User: The target is acyl-homoserine-lactone synthase from an unclassified Cognatiyoonia.

Target sequence: MIKFVHATNLFLHTDLAIQMFTDRADLFGRRLGWDVYVDPVGMERDEYDTQNPIYIIDQDEDGRHLSSMRLLPTTGRTMLNDHFPQLCGIHKFSNPNTWEVTRFCVAPGADQKSASRLLAAGARMMKEMSIKQFVATFGTSMKRIYRRAGVSPEVVGTGRTQHGEVNVGIWKYSSAGYQELLLRSQTDEVELEVDIANSDICRRRLAHDCTHIPSLLALTD

Starting minibinder: MITEEEKEKILKKVREEIEKIFPDSDDLVDRLDKASDITDEDEFIEAVGEVWTEFFKKIYENYKKSK

A model of the two together, with the target as the first chain:
């Protein structure tokens, strides 16, 4: 089951959030050796978790974290613009149609279908929110995940770190690309439609924007 | 719809997570206690969400100080 959660509503899913941040610490801190902060209770969170991201989270039937990723609008602060501007070339990612993907995390014991399902959910969010493209940095290990899922980025920059090659990629939304993701991930589109419809990003609206204006106009008619 | 029982469970969990990292500080806990009096569901969620966001900001601020 996939959840689409605003950071400000993440407290409604506290057990899942703890598992996600613990699995981020295991992957990025312990296994990959990234220079990240792991807090005294073993969770990895950074400054971009305070920028009101959206989390896409895959969980099993028991509610355990399988995989997750973090999405930030490029109209705000992003890791790419703050820390990797030299890899973007002439591109400036600062518009409402482009979102950054970071912290793509697969839990220990999750299979490759969870990673591909998460990518399909990303495409479904692009459709829901009229997002035209995602941007991300990625290394050589992520190329296998993208190839297996049937997605190919437009690479706009390449560099090197102490951890090897790093790329900046753009993934544009297309209906054909979304259908290929569903097929390769073996994702039931009806189940994904139910998941997003029940998620916080669809269920919760700013009450003053929607309920006051339509109700007042209905009364005056 | 969040029941009063579910609101109590949410507040308890959020308080427990805050106290694991900041056991002695507590403008955050005082704000949670005030949120328990909010009857409107959307106002309750907004108030607790603000506390949760400030909790994350305090974690990051402590990390910056420790560098």
């Amino acid at each position: 089951m996939i959840k689409f959660v605003h950071a400000t509503n993440l407290f409604l899913h506290t057990d899942l959030a703890i598992q996600m941040f613990t699995d981020r610490a295991d992957l990025f801190g312990r296994r990959l050796g990234w220079d990240v902060y792991v807090d005294p209770v073993g969770m990895e969170r950074d400054e971009y978790d305070t920028q009101n991201p959206i989390y896409i989270i895959d969980q099993d039937e028991d509610g355990r974290h399988l995989s997750s990723m973090r999405l930030l609008p490029t109209t705000g602060r992003t890791m790419l613009n703050d820390h990797f501007p030299q890899l973007c070339g002439i591109h400036k990612f600062s518009n409402p149609n482009t979102w950054e993907v970071t912290r793509f995390c697969v839990a220990p014991g999750a299979d490759q279908k969870s990673a591909s399902r998460l990518l399909a959910a990303g495409a479904r969010m692009m459709k829901e929110m009229s997002i035209k493209q995602f941007v991300a940095t990625f290394g050589t290990s992520m190329k296998r995940i993208y190839r297996r899922a049937g997605v190919s980025p437009e690479v706009v920059g390449t560099g090197r770190t102490q951890h090897g090659e790093v790329n900046v990629g753009i993934w544009k939304y297309s209906s054909a690309g979304y259908q290929e993701l569903l097929l390769r991930s073996q994702t039931d589109e009806v189940e994904l439609e139910v998941d997003i419809a029940n998620s916080d990003i669809c269920r919760r609206r700013l009450a003053h924007d929607c309920t006051h204006i339509p109700s007042l106009l209905a009364l005056t008619d | 719809m969040i029941t009063e029982e579910e609101k109590e469970k949410i507040l308890k969990k959020v308080r427990e997570e805050i106290e694991k990292i900041f056991p002695d500080s507590d403008d955050l806990v005082d704000r949670l206690d005030k949120a328990s009096d909010i009857t409107d569901e959307d106002e309750f969620i907004e108030a607790v969400g603000e506390v949760w966001t400030e909790f994350f900001k305090k974690i990051y601020e402590n990390y910056k100080k420790s560098k």

Expert: All structures and outcomes here are computed predictions, not measurements.

User: What does I21K+Y60H do to the binder?

Expert: It ranks far lower than the start. Originally, I21 rests on target V41 and Y60 hydrogen-bonds to target E47. The mutant cannot be placed reliably, so disruption of those contacts is only an inference.

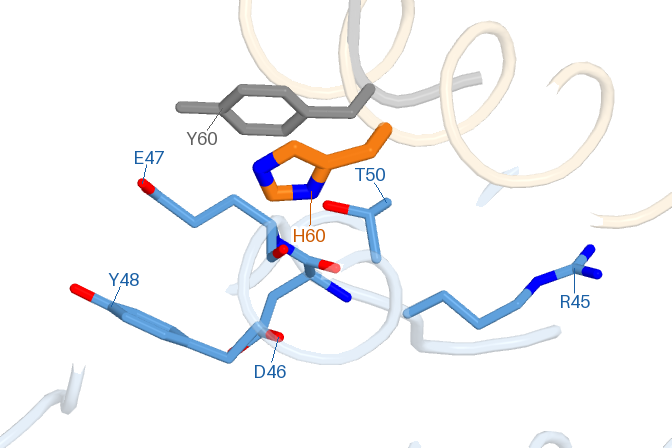
Y60H overlaid on the earlier pose near target D46 and E47, with the old side chain gray, the new one orange and target residues blue. Throughout, dashed lines are the polar contacts of just the one model drawn; a bond that most other predictions lack is treated as absent in the text.

User: What about E17S+Y63H?

Expert: This ranks lower than the start. E17 lies against target I18, and Y63 against target Y37. Smaller side chains may cover these hydrophobic surfaces poorly, but the new pose is uncertain.

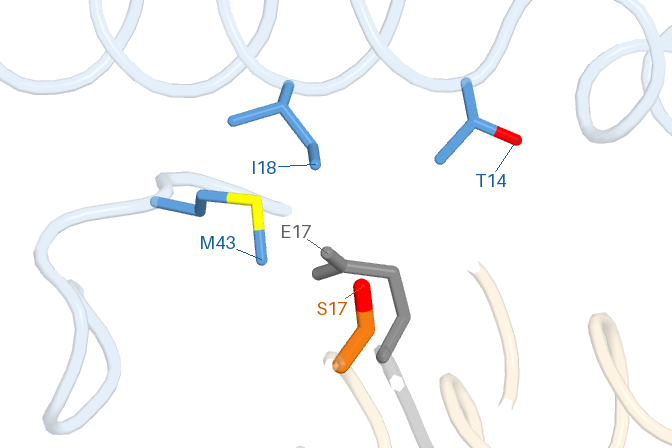
E17S beside target T14, I18 and M43.

User: And K13L+V14E?

Expert: It also ranks lower, so the start remains the current lead. No dependable pose emerges, but leucine cannot keep K13's salt bridge to target D15, and glutamate probably suits target F11 less than valine does.

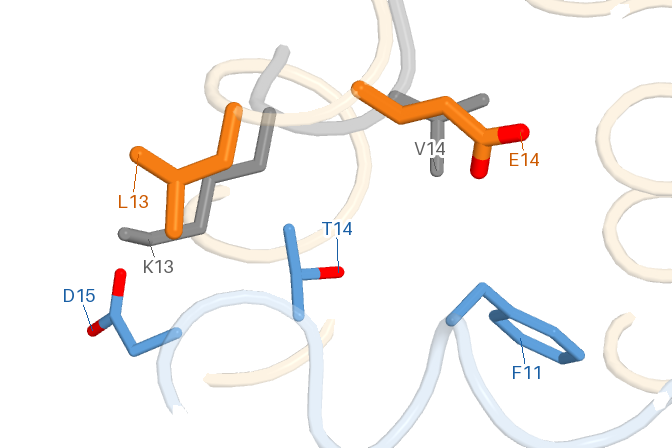
K13L+V14E near target F11, T14 and D15.

User: How does E17L+F56T fare?

Expert: It ranks far higher and becomes the current lead. L17 keeps the contact with target I18, plausibly a better hydrophobic match. Position 56 trades target F21, R45 and D49 for target T50, while binder I10 and I45 reach target L12. Less bulk may let the helices settle differently, though either mutation could be responsible.

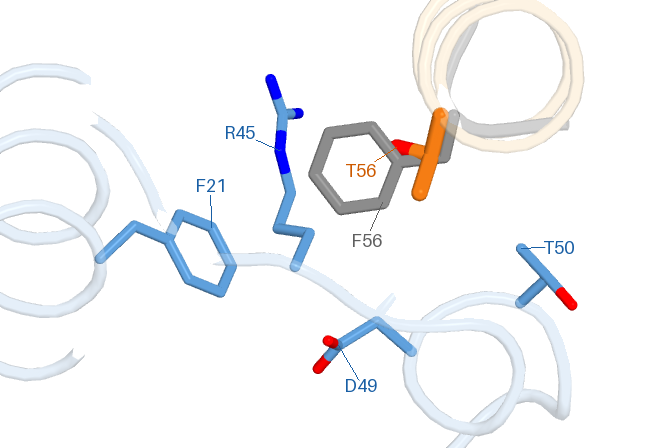
F56T among target F21, R45, D49 and T50.

User: What happens with V14R+W52I?

Expert: The mutant ranks far below the current lead. Where V14 only grazes the target, R14 hydrogen-bonds to target T14 but approaches the like charge of target R45. Binder K13 loses its salt bridge, and I52 offers target F11 less surface than tryptophan. Any of these could hurt.

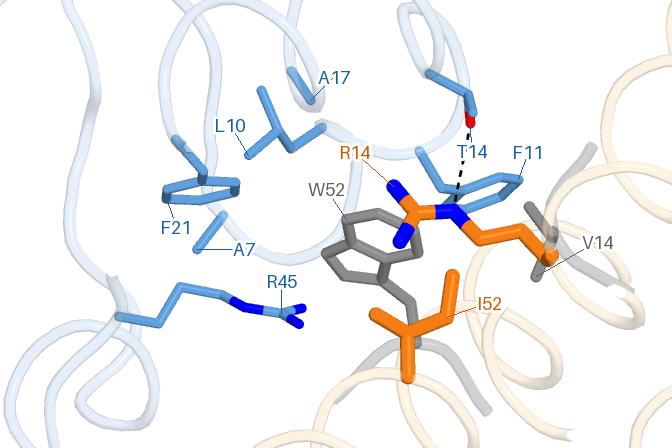
V14R+W52I around target F11, T14 and R45.

User: And M1Q+E54D?

Expert: This ranks higher, and both mutations carry forward. Q1 brushes target R203, where methionine has no steady partner, and neither residue at 54 makes a lasting contact. Binder L17 gains target M43, but the contacts offer little explanation.

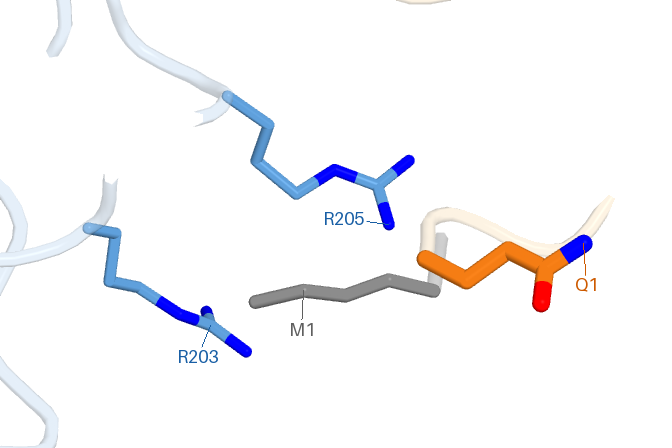
M1Q near target R203 and R205.

User: What does E41H+I59K do?

Expert: It ranks far lower. Position 41 stays unengaged. K59 keeps isoleucine's contact with target Y37 and adds a salt bridge to target D39, but sits near target R45, where repulsion or crowding may outweigh the gain.

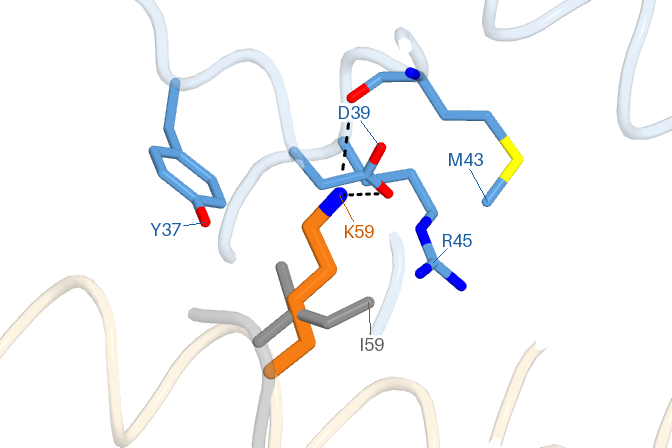
I59K among target Y37, D39 and R45.

User: How about E41W+F55L?

Expert: This too ranks far lower. W41 reaches target L12 as binder I10 loses it, and L55 gives up phenylalanine's faint touch on target R45. These modest shifts do not readily explain the large drop.

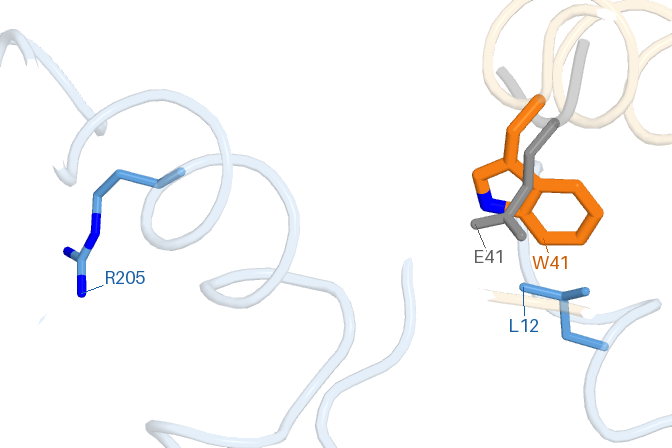
E41W beside target L12 and R205.

User: And E41D+Y63E?

Expert: The pair ranks lower. Position 41 still lacks a partner. E63 stays on target Y37, perhaps a poorer match without a ring. Binder T56 also loses a hydrogen bond to target R45, and Y60 leaves target D46.

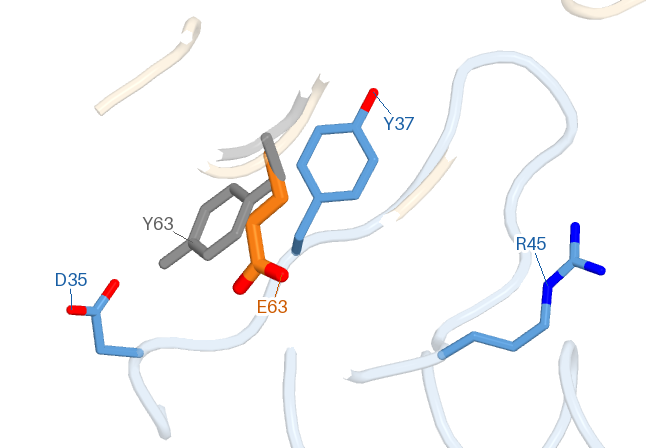
Y63E near target D35, Y37 and R45.

User: What comes of L17A+Y60R?

Expert: It ranks far below the current lead. There, L17 covers target I18 and M43, and Y60 lies along target D46 and E47. Losing both packing surfaces may be costly even with arginine near acids, but the mutant's placement is unreliable.

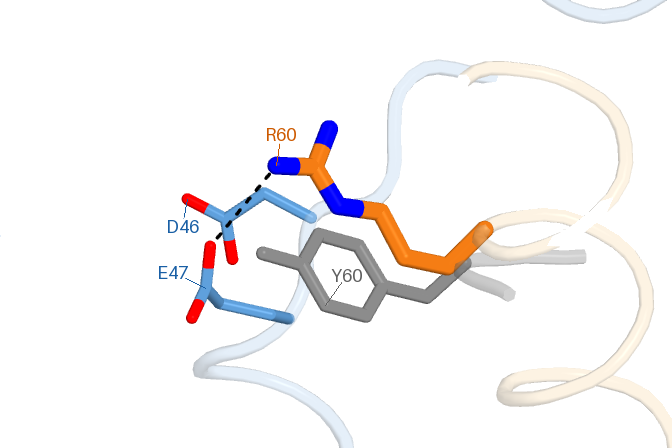
Y60R beside target D46 and E47.

User: What about D42Q+Y63W?

Expert: The ranking is about level, and neither mutation is kept. Position 42 has no steady contact either way, and tryptophan seems to stand in for tyrosine on target Y37. Binder L17 loses target M43 without apparent cost.

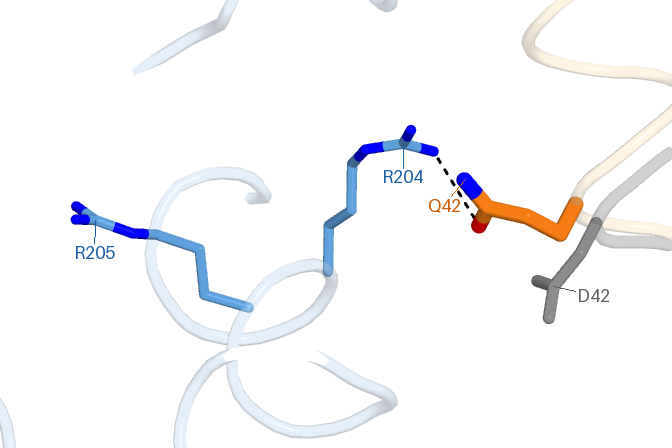
D42Q near target R204 and R205.

User: And L17M+K67L?

Expert: That mutant ranks lower. M17 meets target I18 and M43 as leucine does, while L67 loses lysine's salt bridge to target D35. The missing charge pair is a plausible cause, though methionine's flexibility could contribute.

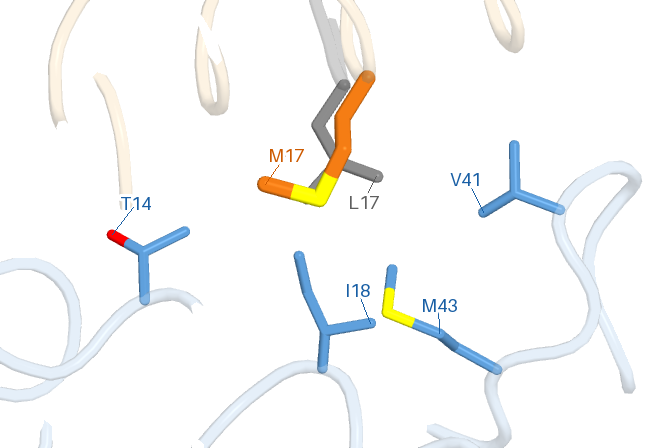
L17M among target I18, V41 and M43.

User: How does I21V+I59A compare?

Expert: It ranks higher, giving a new current lead. Both smaller residues keep their partners: target D39 and V41 for V21, target Y37 for A59. Binder V14, W52 and F55 gain contacts with target F11, L10 and R45 respectively, while I10 loses target L12. Trimming may permit a closer fit.

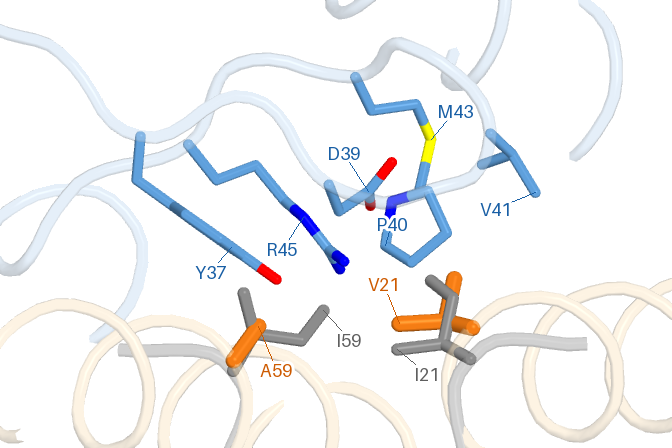
I21V+I59A near target Y37, D39 and V41.

User: What does F44W+Y60W do?

Expert: This ranks higher and takes over as the current lead. F44 only skims target F11, whereas W44 packs against target F11 and L12. W60 gives up tyrosine's hydrogen bond but keeps target D46 and E47 and adds target Y37. Broader rings probably help at one or both sites.

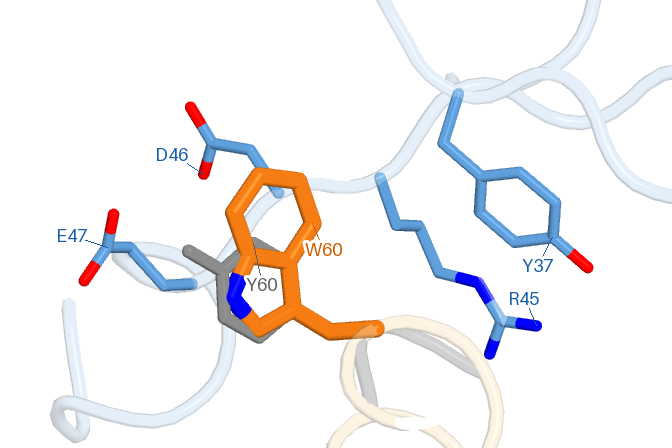
Y60W beside target Y37, D46 and E47.

User: And I10L+Y63M?

Expert: The rank hardly moves, so the current lead stays. Position 10 shifts from target F11 to L12. M63 retains target Y37 without tyrosine's hydrogen bond to target D35, and T56 loses its bond to target R45, suggesting neither bond is essential.

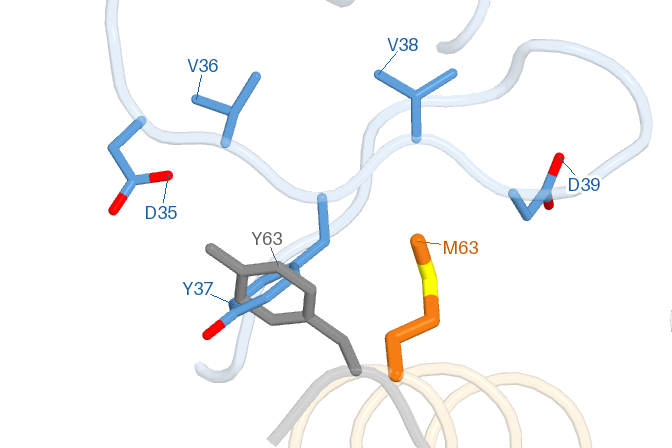
Y63M near target D35 and Y37.

User: What about V48F+T53H?

Expert: It ranks about the same and is not carried forward. F48 meets target F11 as valine does. H53 firms up a marginal contact with target T50, but binder T56 and K57 lose theirs, possibly an even trade.

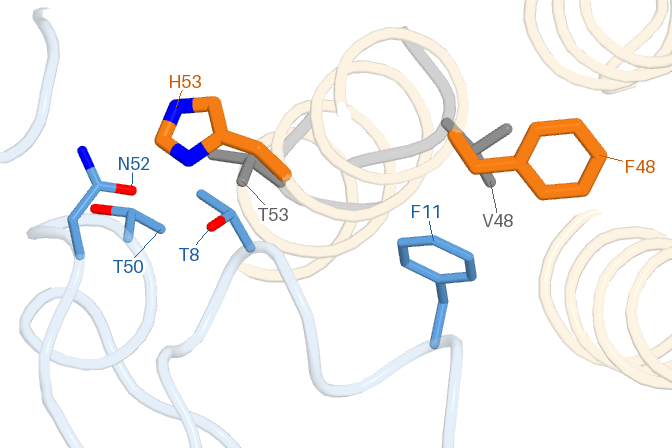
V48F+T53H around target T8, F11 and T50.

User: How does I2L+L17R fare?

Expert: It ranks far lower. Position 2 grazes target L12 either way. R17 keeps target I18 but swaps target M43 for V41, and W52 loses target L10 and A17. A charge on this hydrophobic patch may unsettle the packing.

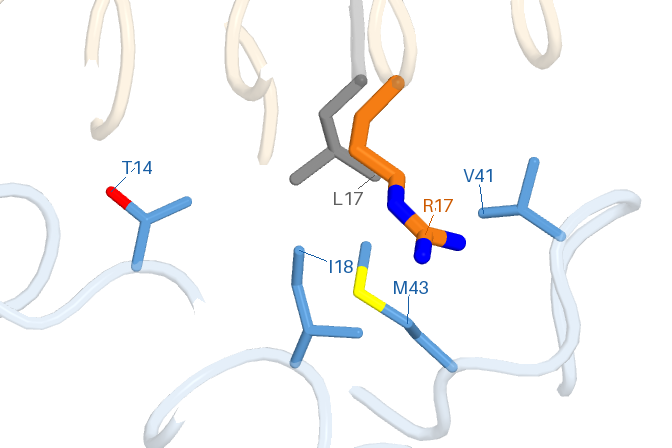
L17R among target I18, V41 and M43.

User: And K9E+K20A?

Expert: The ranking is essentially unchanged, leaving the current lead in place. Position 9 has no stable partner before or after. A20 loses most of lysine's contact with target V41, which appears dispensable.

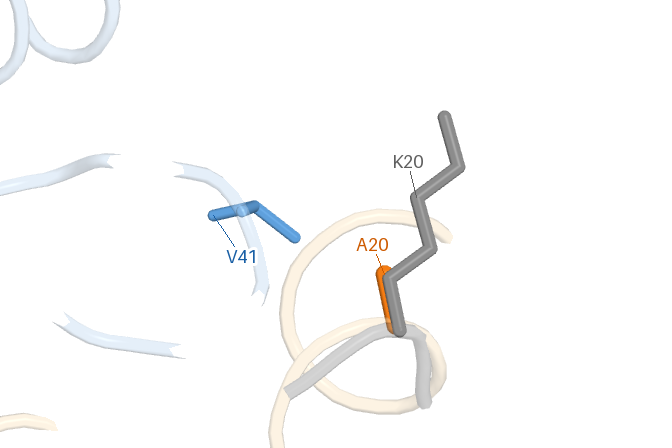
K20A beside target V41.

User: Which design ranks highest overall?

Expert: The one carrying M1Q+E17L+I21V+F44W+E54D+F56T+I59A+Y60W. It ranks far higher than the start, with a confidently predicted interface.

Final sequence: QITEEEKEKILKKVRELIEKVFPDSDDLVDRLDKASDITDEDEWIEAVGEVWTDFTKKAWENYKKSK

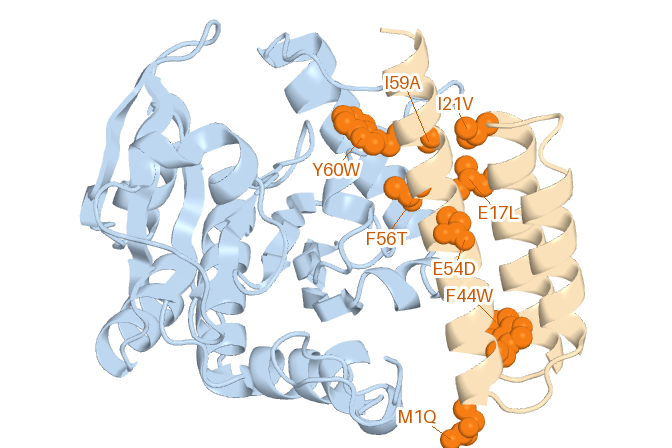
The final complex, with the target pale blue, the binder pale orange and side chains differing from the start as orange spheres.

User: What does this target want from a binder?

Expert: The predictions favor hydrophobic cover over target F11 from binder I10, W44, I45, V48 and W52, and leucine at 17 against target I18 and M43. They favor a broad aromatic at 60 across target Y37, D46 and E47, with compact residues at 21, 56 and 59. Position 63 accepts tyrosine, tryptophan or methionine against target Y37, while binder K13 and K67 pair with target D15 and D35.

They disfavor charges at 14, 17, 21, 59, 60 and 63, very small residues at 17, and histidine at 60 or 63. Because every mutant combines two mutations, these preferences for individual positions remain inferences.